# Minibinder for dUTP diphosphatase: interface notes

The target is dUTP diphosphatase.

Target sequence: MFLKIKAITDFTYNYFKFVANESATESGLDLVTPQTTIVPPKAIGFKIKLGLKCEPSFEDGLVRGFYLYPRSSMGSKTPLRLANSVGIIDFSYRGEIMAVVDNISDEEFKVEQGVRLFQLCSPDLSPIKFKLLTDDEELSSTDRGEGGFGSTGIEVEYKLPKQIQKLFD

Starting binder: QEIDYDKIKKQLIKIGKNAKERGADSEEIDTALMLLKISEDDEEFAKFLKKLMKSDVFAYMSEEDQEILKEILEEVEEAAQ

The predicted pose of the binder on its target:
């Protein structure tokens, strides 16, 4: 999979500029937290903005979505879990990439600027090559545009029952 | 084998400040320093330090500061083995 990446923040731009697409062996493209974010205790469905927009393309010219996965460090070193287990990013999506997380802890969790908790993966886990777009370059437009969340249904906030929460303590 | 990251942090802050005074982009320097500060281990630190040394902002560093970065990289790469 090949990605055109449009950075939303200067931090995100400089991150991708430094990490340049030199690796052909890694299964994921690590994403950076563009600004420090505090995830509340026991939060469910908390959205973390990741400071980029993407346009995928594939060698065979076919239409495919791609994935947002946690990095292994998120599961092993943090109380954060992806609320939807995996993020599915449609081929036509041109909005900001976001992670939706639950905090299973009774304490707030601070995600500092520059921390890498998430990665993008191609459908077959093949390495991702990318081009970092300049300010003068734009992603291709689609009928969906920058619409993402809320365009496909009703968002429901859910909290775990107390008995189930005790099993995780 | 133990890396004195407090000493390295002080050196990197000074090098970054010197580079900004010589005309390097402040946001590029600040991003690189943040990524180095929050690196998960010695291997990741070495990876980002190599990226800094290949970046546009490296050319704004003095020969002395460039040599300090090379010495830091050698020390960290030895510890990562």

Both the structures and the verdicts on binding given here were computed, with each verdict read from a modelled complex and how good its interface looked; nothing was measured in a lab.

## Helix 2, from Lys17 to the 113–115 loop

Step 1 tried Glu28 to Ile, in the binder's helix 2, on the starting design, which served as the first incumbent. What Glu28 to Ile did, basically, was leave predicted binding about as it was, so the incumbent stayed. The binder's Glu28 had made a salt bridge with the target's Lys17. Ile28 gave that up and instead lay against the target's Asn14 and Lys17, while the binder's Thr31 lost its contact with the target's Phe11. A plausible reading is that nonpolar contact made up for the missing charge pair.

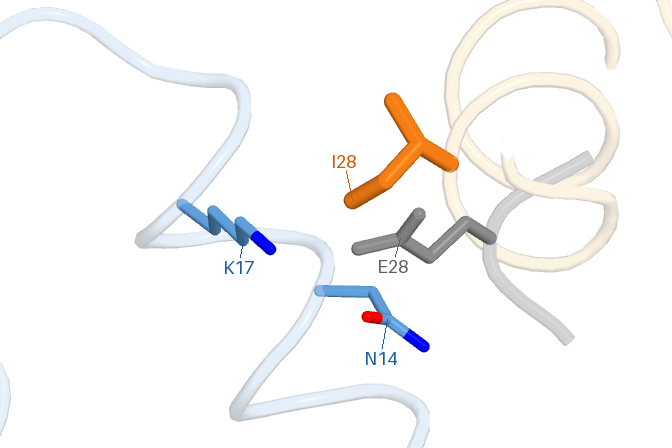
Glu28 to Ile beside the target's Asn14 and Lys17, with the old side chain in gray, the new one in orange and the target's residues in blue. In every panel, a dashed line is a polar contact in that particular model; a bond that most other predictions lack is treated as absent in the text.

Step 2 took the incumbent's Ile38, near the end of helix 2, and tested Ile38 to Asn. I'd call Ile38 to Asn a predicted winner for binding the target, and it became the new incumbent. Ile38 had rested against Gly114 and Val115 in a target loop. Asn38 kept the Val115 contact and used its side chain to hydrogen-bond the target's backbone at Gln113. The likely gain is that a polar side chain could satisfy a polar stretch of loop backbone, which isoleucine cannot do.

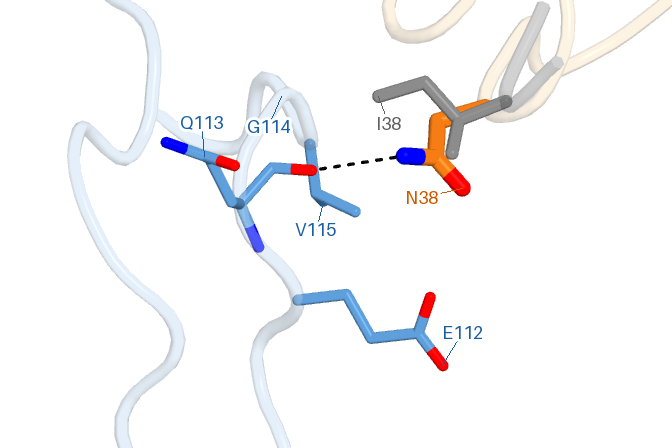
Ile38 to Asn beside the target's Glu112, Gln113, Gly114 and Val115.

Step 3 went back to position 28 with a smaller residue, Glu28 to Ala. Following Glu28 to Ala, the binder was predicted to bind the target about as strongly as before, and the incumbent was kept. Glu28 had both touched the target's Lys17 and paired with its charge. Ala28 was too short for either, leaving only a slight contact with the target's Asn14. Since neither alanine nor isoleucine moved the prediction much, the salt bridge to Lys17 probably contributed little on balance.

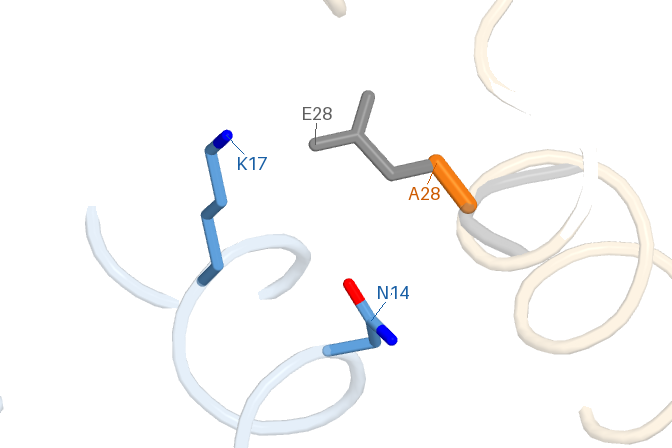
Glu28 to Ala beside the target's Asn14 and Lys17.

## Helix 3 at Phe18 and helix 2 at Asp10

Step 4 moved to helix 3 of the binder with Lys51 to Val. With the incumbent as the baseline, Lys51 to Val kept predicted affinity for the target at about the same level, so it was not carried forward. Lys51 had lain along the target's Phe18, Val19 and Glu22. Val51 still met Phe18 and Glu22 but no longer reached Val19. Elsewhere the binder's Glu27 and Asn38 each gained a hydrogen bond, to the target's Asn14 and to the backbone of its Gly114, while Thr31 lost Phe11 and Phe48 lost Phe18. Valine is nonpolar, which should suit Phe18, but it is also short, and the two effects may have cancelled.

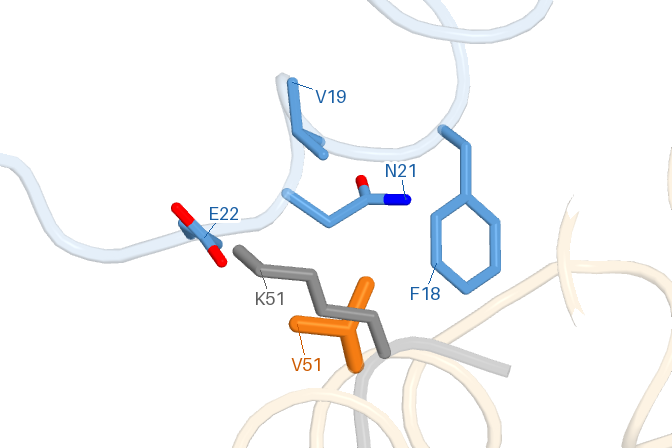
Lys51 to Val beside the target's Phe18, Val19, Asn21 and Glu22.

Step 5 tested Glu27 to Asp, a swap in helix 2 that kept the negative charge and shortened the side chain. If Glu27 to Asp were engineered into this binder, the target would be expected to find it a more or less unchanged partner, and the incumbent stayed. Glu27 sat close to the target's Asp10, two like charges that should repel each other. Asp27 was no longer listed near Asp10 and had only a faint contact with Asn14. Easing that repulsion apparently counted for little here.

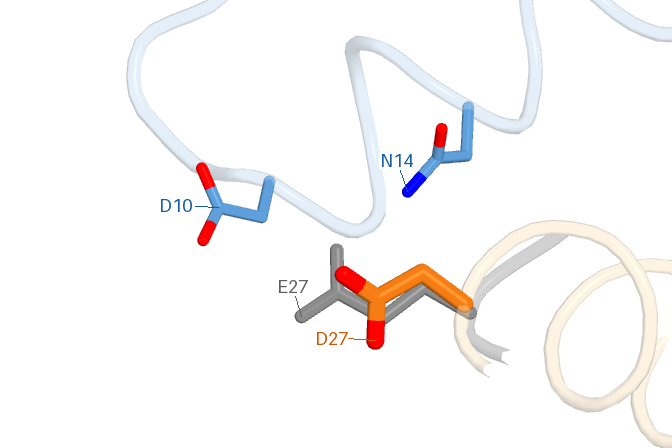
Glu27 to Asp beside the target's Asp10 and Asn14.

Step 6 returned to position 51 with Lys51 to Leu. Lys51 to Leu was predicted to be favorable for binding, and it was carried forward into the incumbent. Leu51 held on to all three of the lysine's target neighbors, Phe18, Val19 and Glu22, and added Asn21. Leucine is nonpolar like valine but longer, so it could probably cover this patch more fully, without placing a charge against Phe18 and Val19 as lysine did.

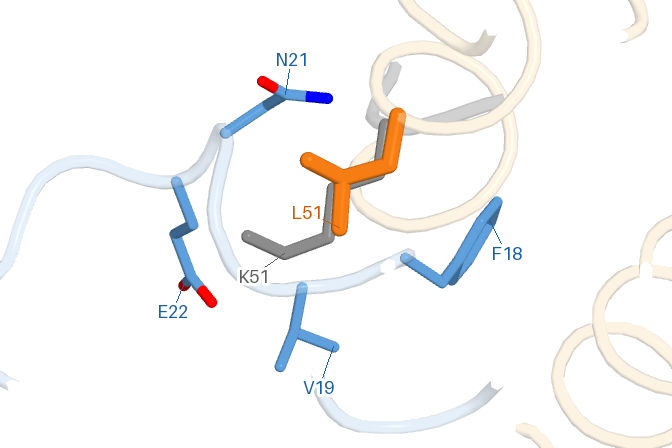
Lys51 to Leu beside the target's Phe18, Val19, Asn21 and Glu22.

## The end of helix 2 and the loop after it

Step 7 trimmed a nonpolar side chain in the middle of helix 2, Leu35 to Val. What Leu35 to Val did, basically, was boost predicted binding, and the swap joined the incumbent. The residue's own contacts did not change: leucine and valine both touched the target's Tyr15 and Phe18. Around it, the binder's Thr31 gained contact with Tyr15, and Asn38 moved its hydrogen bond from the backbone of Gln113 to that of Gly114. The smaller side chain may have let the helix settle slightly better, but the contacts alone do not settle the matter.

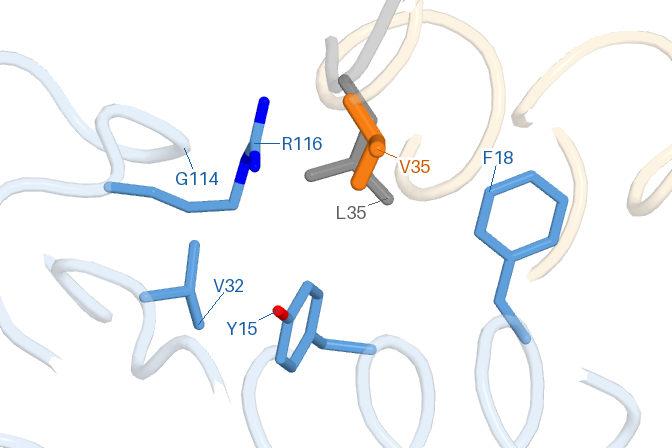
Leu35 to Val beside the target's Tyr15, Phe18, Val32, Gly114 and Arg116.

Step 8 tested Glu40 to Asp in the loop after helix 2. I'd call Glu40 to Asp roughly neutral for predicted binding to the target, and the incumbent was left alone. Glu40 had formed a salt bridge with the target's Arg71 and a hydrogen bond with its Ser73. Asp40 did both as well, and its backbone added a hydrogen bond to Lys77. Nearby, Asn38 shifted its hydrogen bond from the backbone of Gly114 back to that of Gln113, and the binder's Glu44 gained contact with Arg116. With the same charge and the same main partners, a similar prediction is what one would expect.

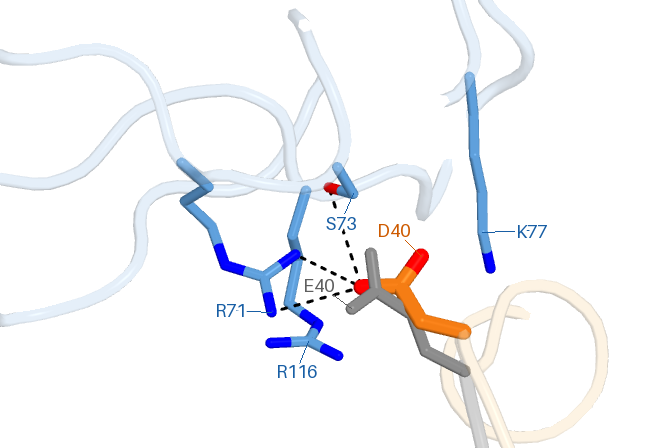
Glu40 to Asp beside the target's Arg71, Ser73, Lys77 and Arg116.

Step 9 revisited position 38, this time with Asn38 to Met. Following Asn38 to Met, the binder was predicted to bind the target about as strongly as before, so Asn38 remained. Asn38 had hydrogen-bonded the backbone of Gly114 while touching Gly114 and Val115. Met38 lost the hydrogen bond but spread over Glu112, Gly114 and Val115. The binder's Lys47 also lost a salt bridge with the target's Glu22. The long nonpolar side chain probably made up in contact area for what it lost in polarity.

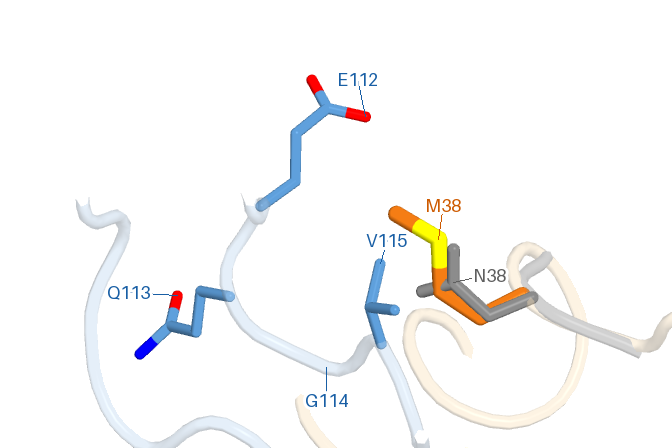
Asn38 to Met beside the target's Glu112, Gln113, Gly114 and Val115.

## The Phe18 patch, with Asp10 alongside

Step 10 put a lysine back at position 51 of the current incumbent, Leu51 to Lys. With the incumbent as the baseline, Leu51 to Lys lowered predicted affinity for the target by a large margin, and it was dropped. Leu51 had covered the target's Phe18, Val19, Asn21 and Glu22; Lys51 lost Asn21. Two contacts with the target's Lys17 went as well, the one from the binder's Glu28 and the salt bridge from its Asp56. A charged side chain over a largely nonpolar patch is the likeliest cost, although the lost contacts look modest beside so large a drop.

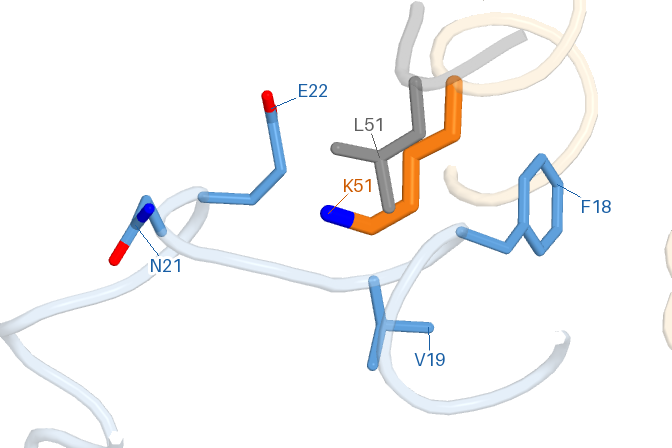
Leu51 to Lys beside the target's Phe18, Val19, Asn21 and Glu22.

Step 11 tried a nonpolar residue at position 27, Glu27 to Leu. If Glu27 to Leu were engineered into this binder, the target would be expected to find it much the same partner, and Glu27 stayed. The like-charge encounter with the target's Asp10 was gone, and Leu27 rested against Asp10 and Asn14 instead. Aspartate had made little difference here either, so this edge of the interface seems tolerant of both charge and size.

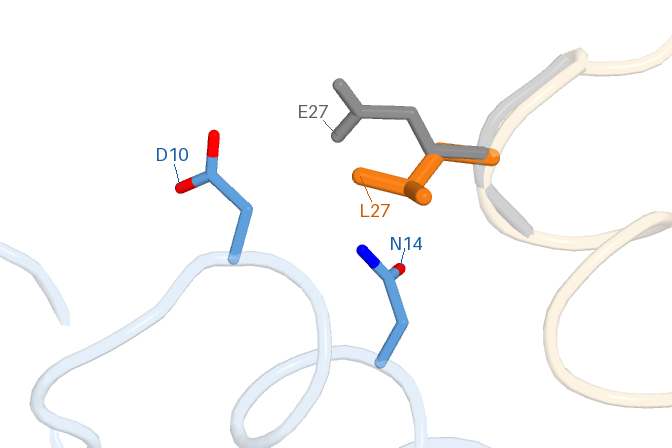
Glu27 to Leu beside the target's Asp10 and Asn14.

Step 12 tested Leu52 to Arg, one residue along from position 51 in helix 3. Leu52 to Arg was predicted to be unfavorable for binding, and the incumbent held. Leucine and arginine both touched the target's Phe18, so the contact itself survived. Asn38 moved its hydrogen bond from the backbone of Gly114 to that of Gln113, a shift also seen in a neutral swap. The probable problem is the arginine's positive charge, poorly matched to a spot where leucine offered a purely nonpolar surface.

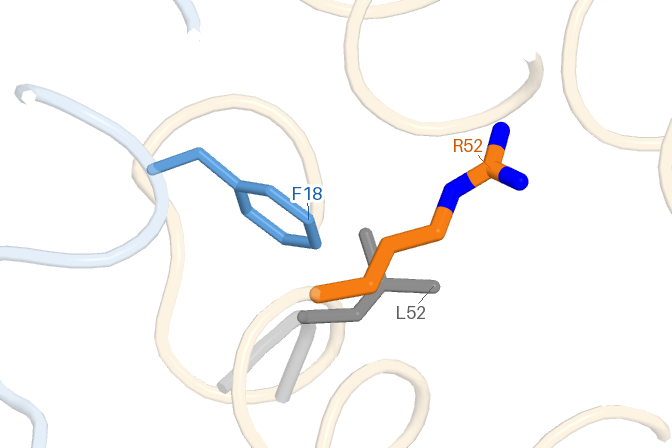
Leu52 to Arg beside the target's Phe18.

## Around Arg116

Step 13 placed a proline in helix 3, Phe48 to Pro. What Phe48 to Pro did, basically, was reduce predicted binding, and it was not kept. Both residues touched the target's Phe18 and Arg116. Around them, the binder's Val35 exchanged Phe18 for Arg116, Ser39 gained a hydrogen bond to Arg116, and Asn38 left Gly114 to hydrogen-bond the backbone of Gln113. Proline has no aromatic ring and fits poorly inside a helix, and either could account for the loss.

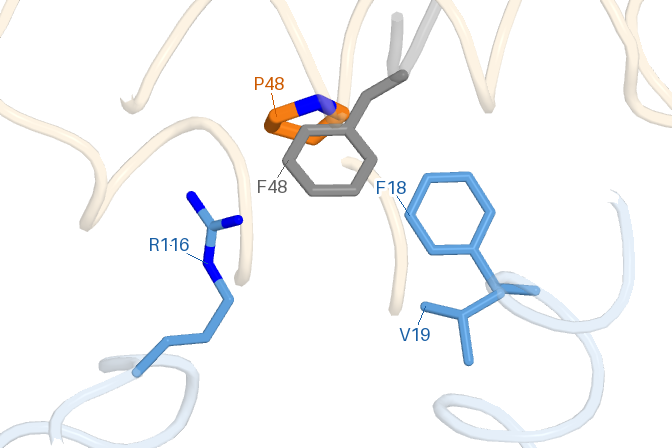
Phe48 to Pro beside the target's Phe18, Val19 and Arg116.

Step 14 tried the same position with a charged residue, Phe48 to Glu. I'd call Phe48 to Glu a predicted loser for binding the target, and Phe48 stayed in the incumbent. Glu48 formed a salt bridge with the target's Arg116 but gave up Phe18. The backbone of the binder's Val35 also gained a hydrogen bond to Arg116. The new charge pair presumably did not repay the loss of a broad aromatic surface that had served both target residues.

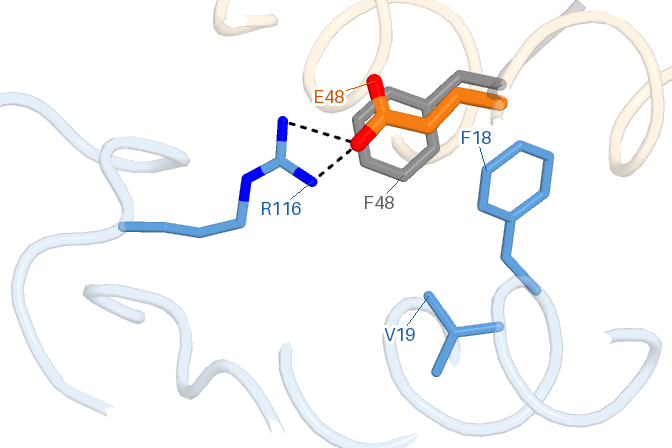
Phe48 to Glu beside the target's Phe18, Val19 and Arg116.

Step 15 shortened an acidic side chain in helix 3, Glu44 to Asp. Following Glu44 to Asp, the binder was predicted to bind the target more strongly, and the swap was carried forward. Glu44 had made salt bridges with the target's Arg71 and Arg116 but sat close to its Asp30, a like charge. Asp44 kept the Arg71 salt bridge, met Arg116 through a backbone hydrogen bond, and no longer crowded Asp30. Val35 now touched Phe11 and Arg116 rather than Phe18, Glu28 gained Phe18, and Asn38 lost Gly114. Relief from the repulsion at Asp30 is a reasonable explanation, though several contacts shifted together.

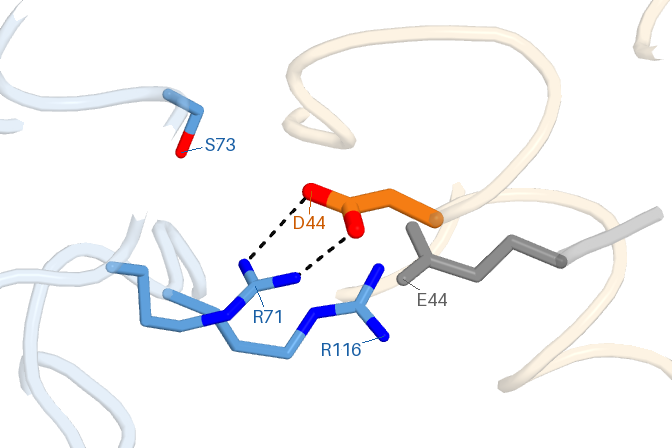
Glu44 to Asp beside the target's Arg71, Ser73 and Arg116.

## Thr31 and the outer side of helix 3

Step 16 cut back a small side chain in helix 2, Thr31 to Ala. With the incumbent as the baseline, Thr31 to Ala lowered predicted affinity for the target by a large margin, and it was rejected. Thr31 had touched the target's Phe11, Asn14 and Tyr15; Ala31 kept only Phe11. The binder's Glu28 lost Phe18, Val35 lost Phe11, and Asp44 lost its backbone hydrogen bond to Arg116. New salt bridges from Glu40 to Arg71 and from Lys47 to Glu22 did not offset this. Alanine was probably too small to fill the space between the two chains.

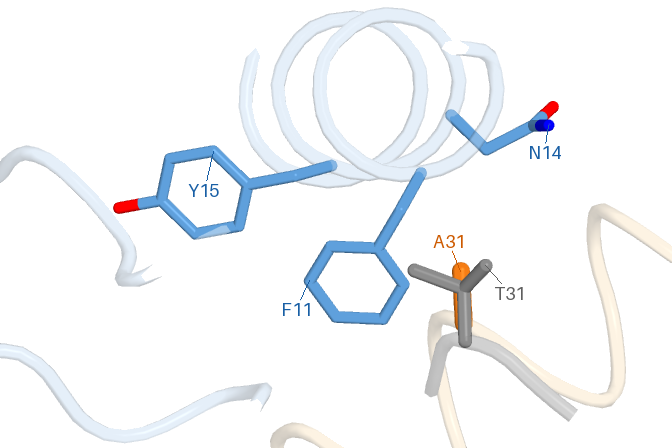
Thr31 to Ala beside the target's Phe11, Asn14 and Tyr15.

Step 17 exchanged one positive residue for another in helix 3, Lys50 to Arg. If Lys50 to Arg were engineered into this binder, the target would be expected to find it an essentially unchanged partner, and Lys50 stayed. Neither side chain held a steady contact with the target, and the charge was the same, so there was little for the swap to alter.

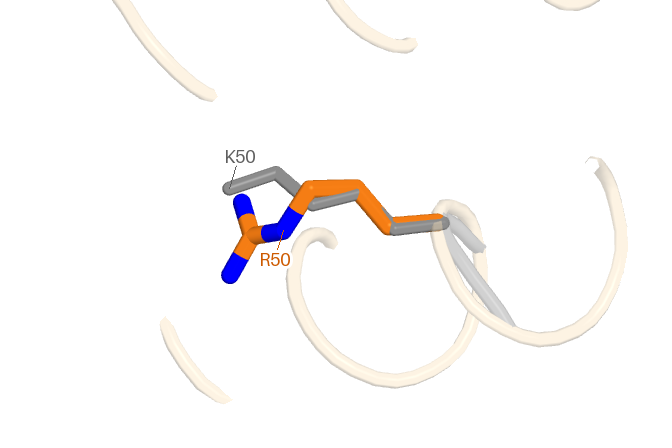
Lys50 to Arg, with no target residue close enough to be drawn.

## What this target wants from a binder

The last incumbent was the best design overall. It carried Leu35 to Val, Ile38 to Asn, Glu44 to Asp and Lys51 to Leu, was predicted to bind far better than the start, and had a confidently modelled interface.

Final binder: QEIDYDKIKKQLIKIGKNAKERGADSEEIDTALMVLKNSEDDEDFAKFLKLLMKSDVFAYMSEEDQEILKEILEEVEEAAQ

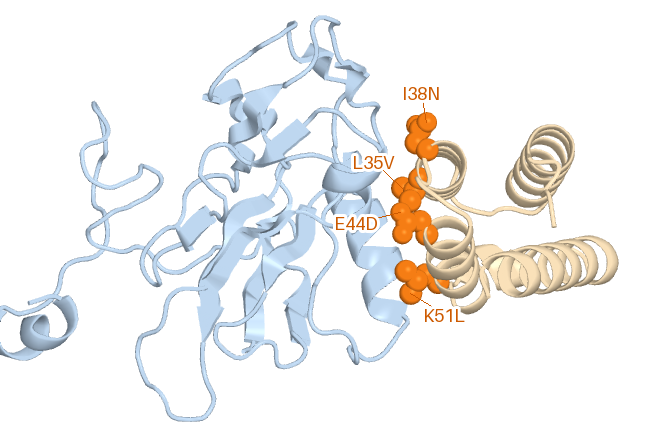
The whole final complex, with the target in pale blue, the binder in pale orange and the side chains that differ from the start as orange spheres.

The predictions favor a nonpolar core around the target's Phe18. Position 51 wants leucine: lysine was worse each time the two were compared, and valine gave no gain over lysine. Position 52 favors leucine over arginine, and position 48 favors phenylalanine over proline or glutamate. Charge is best kept away from all three, and proline out of position 48.

On helix 2, threonine at 31 appears to matter a great deal, though alanine was the only alternative tried. Valine beat leucine at 35, for reasons the contacts leave open. At 38, asparagine improved on isoleucine by reaching the loop backbone, while methionine did about as well as asparagine, so a hydrogen bond is one good answer there rather than the only one.

Near Arg71 and Arg116, the predictions favor a short acid at 44, aspartate over glutamate, perhaps because it stays clear of Asp30. Position 40 accepted either acid. Positions 27, 28 and 50 tolerated every swap tried, which makes them poor places to look for affinity but possible places to adjust other properties.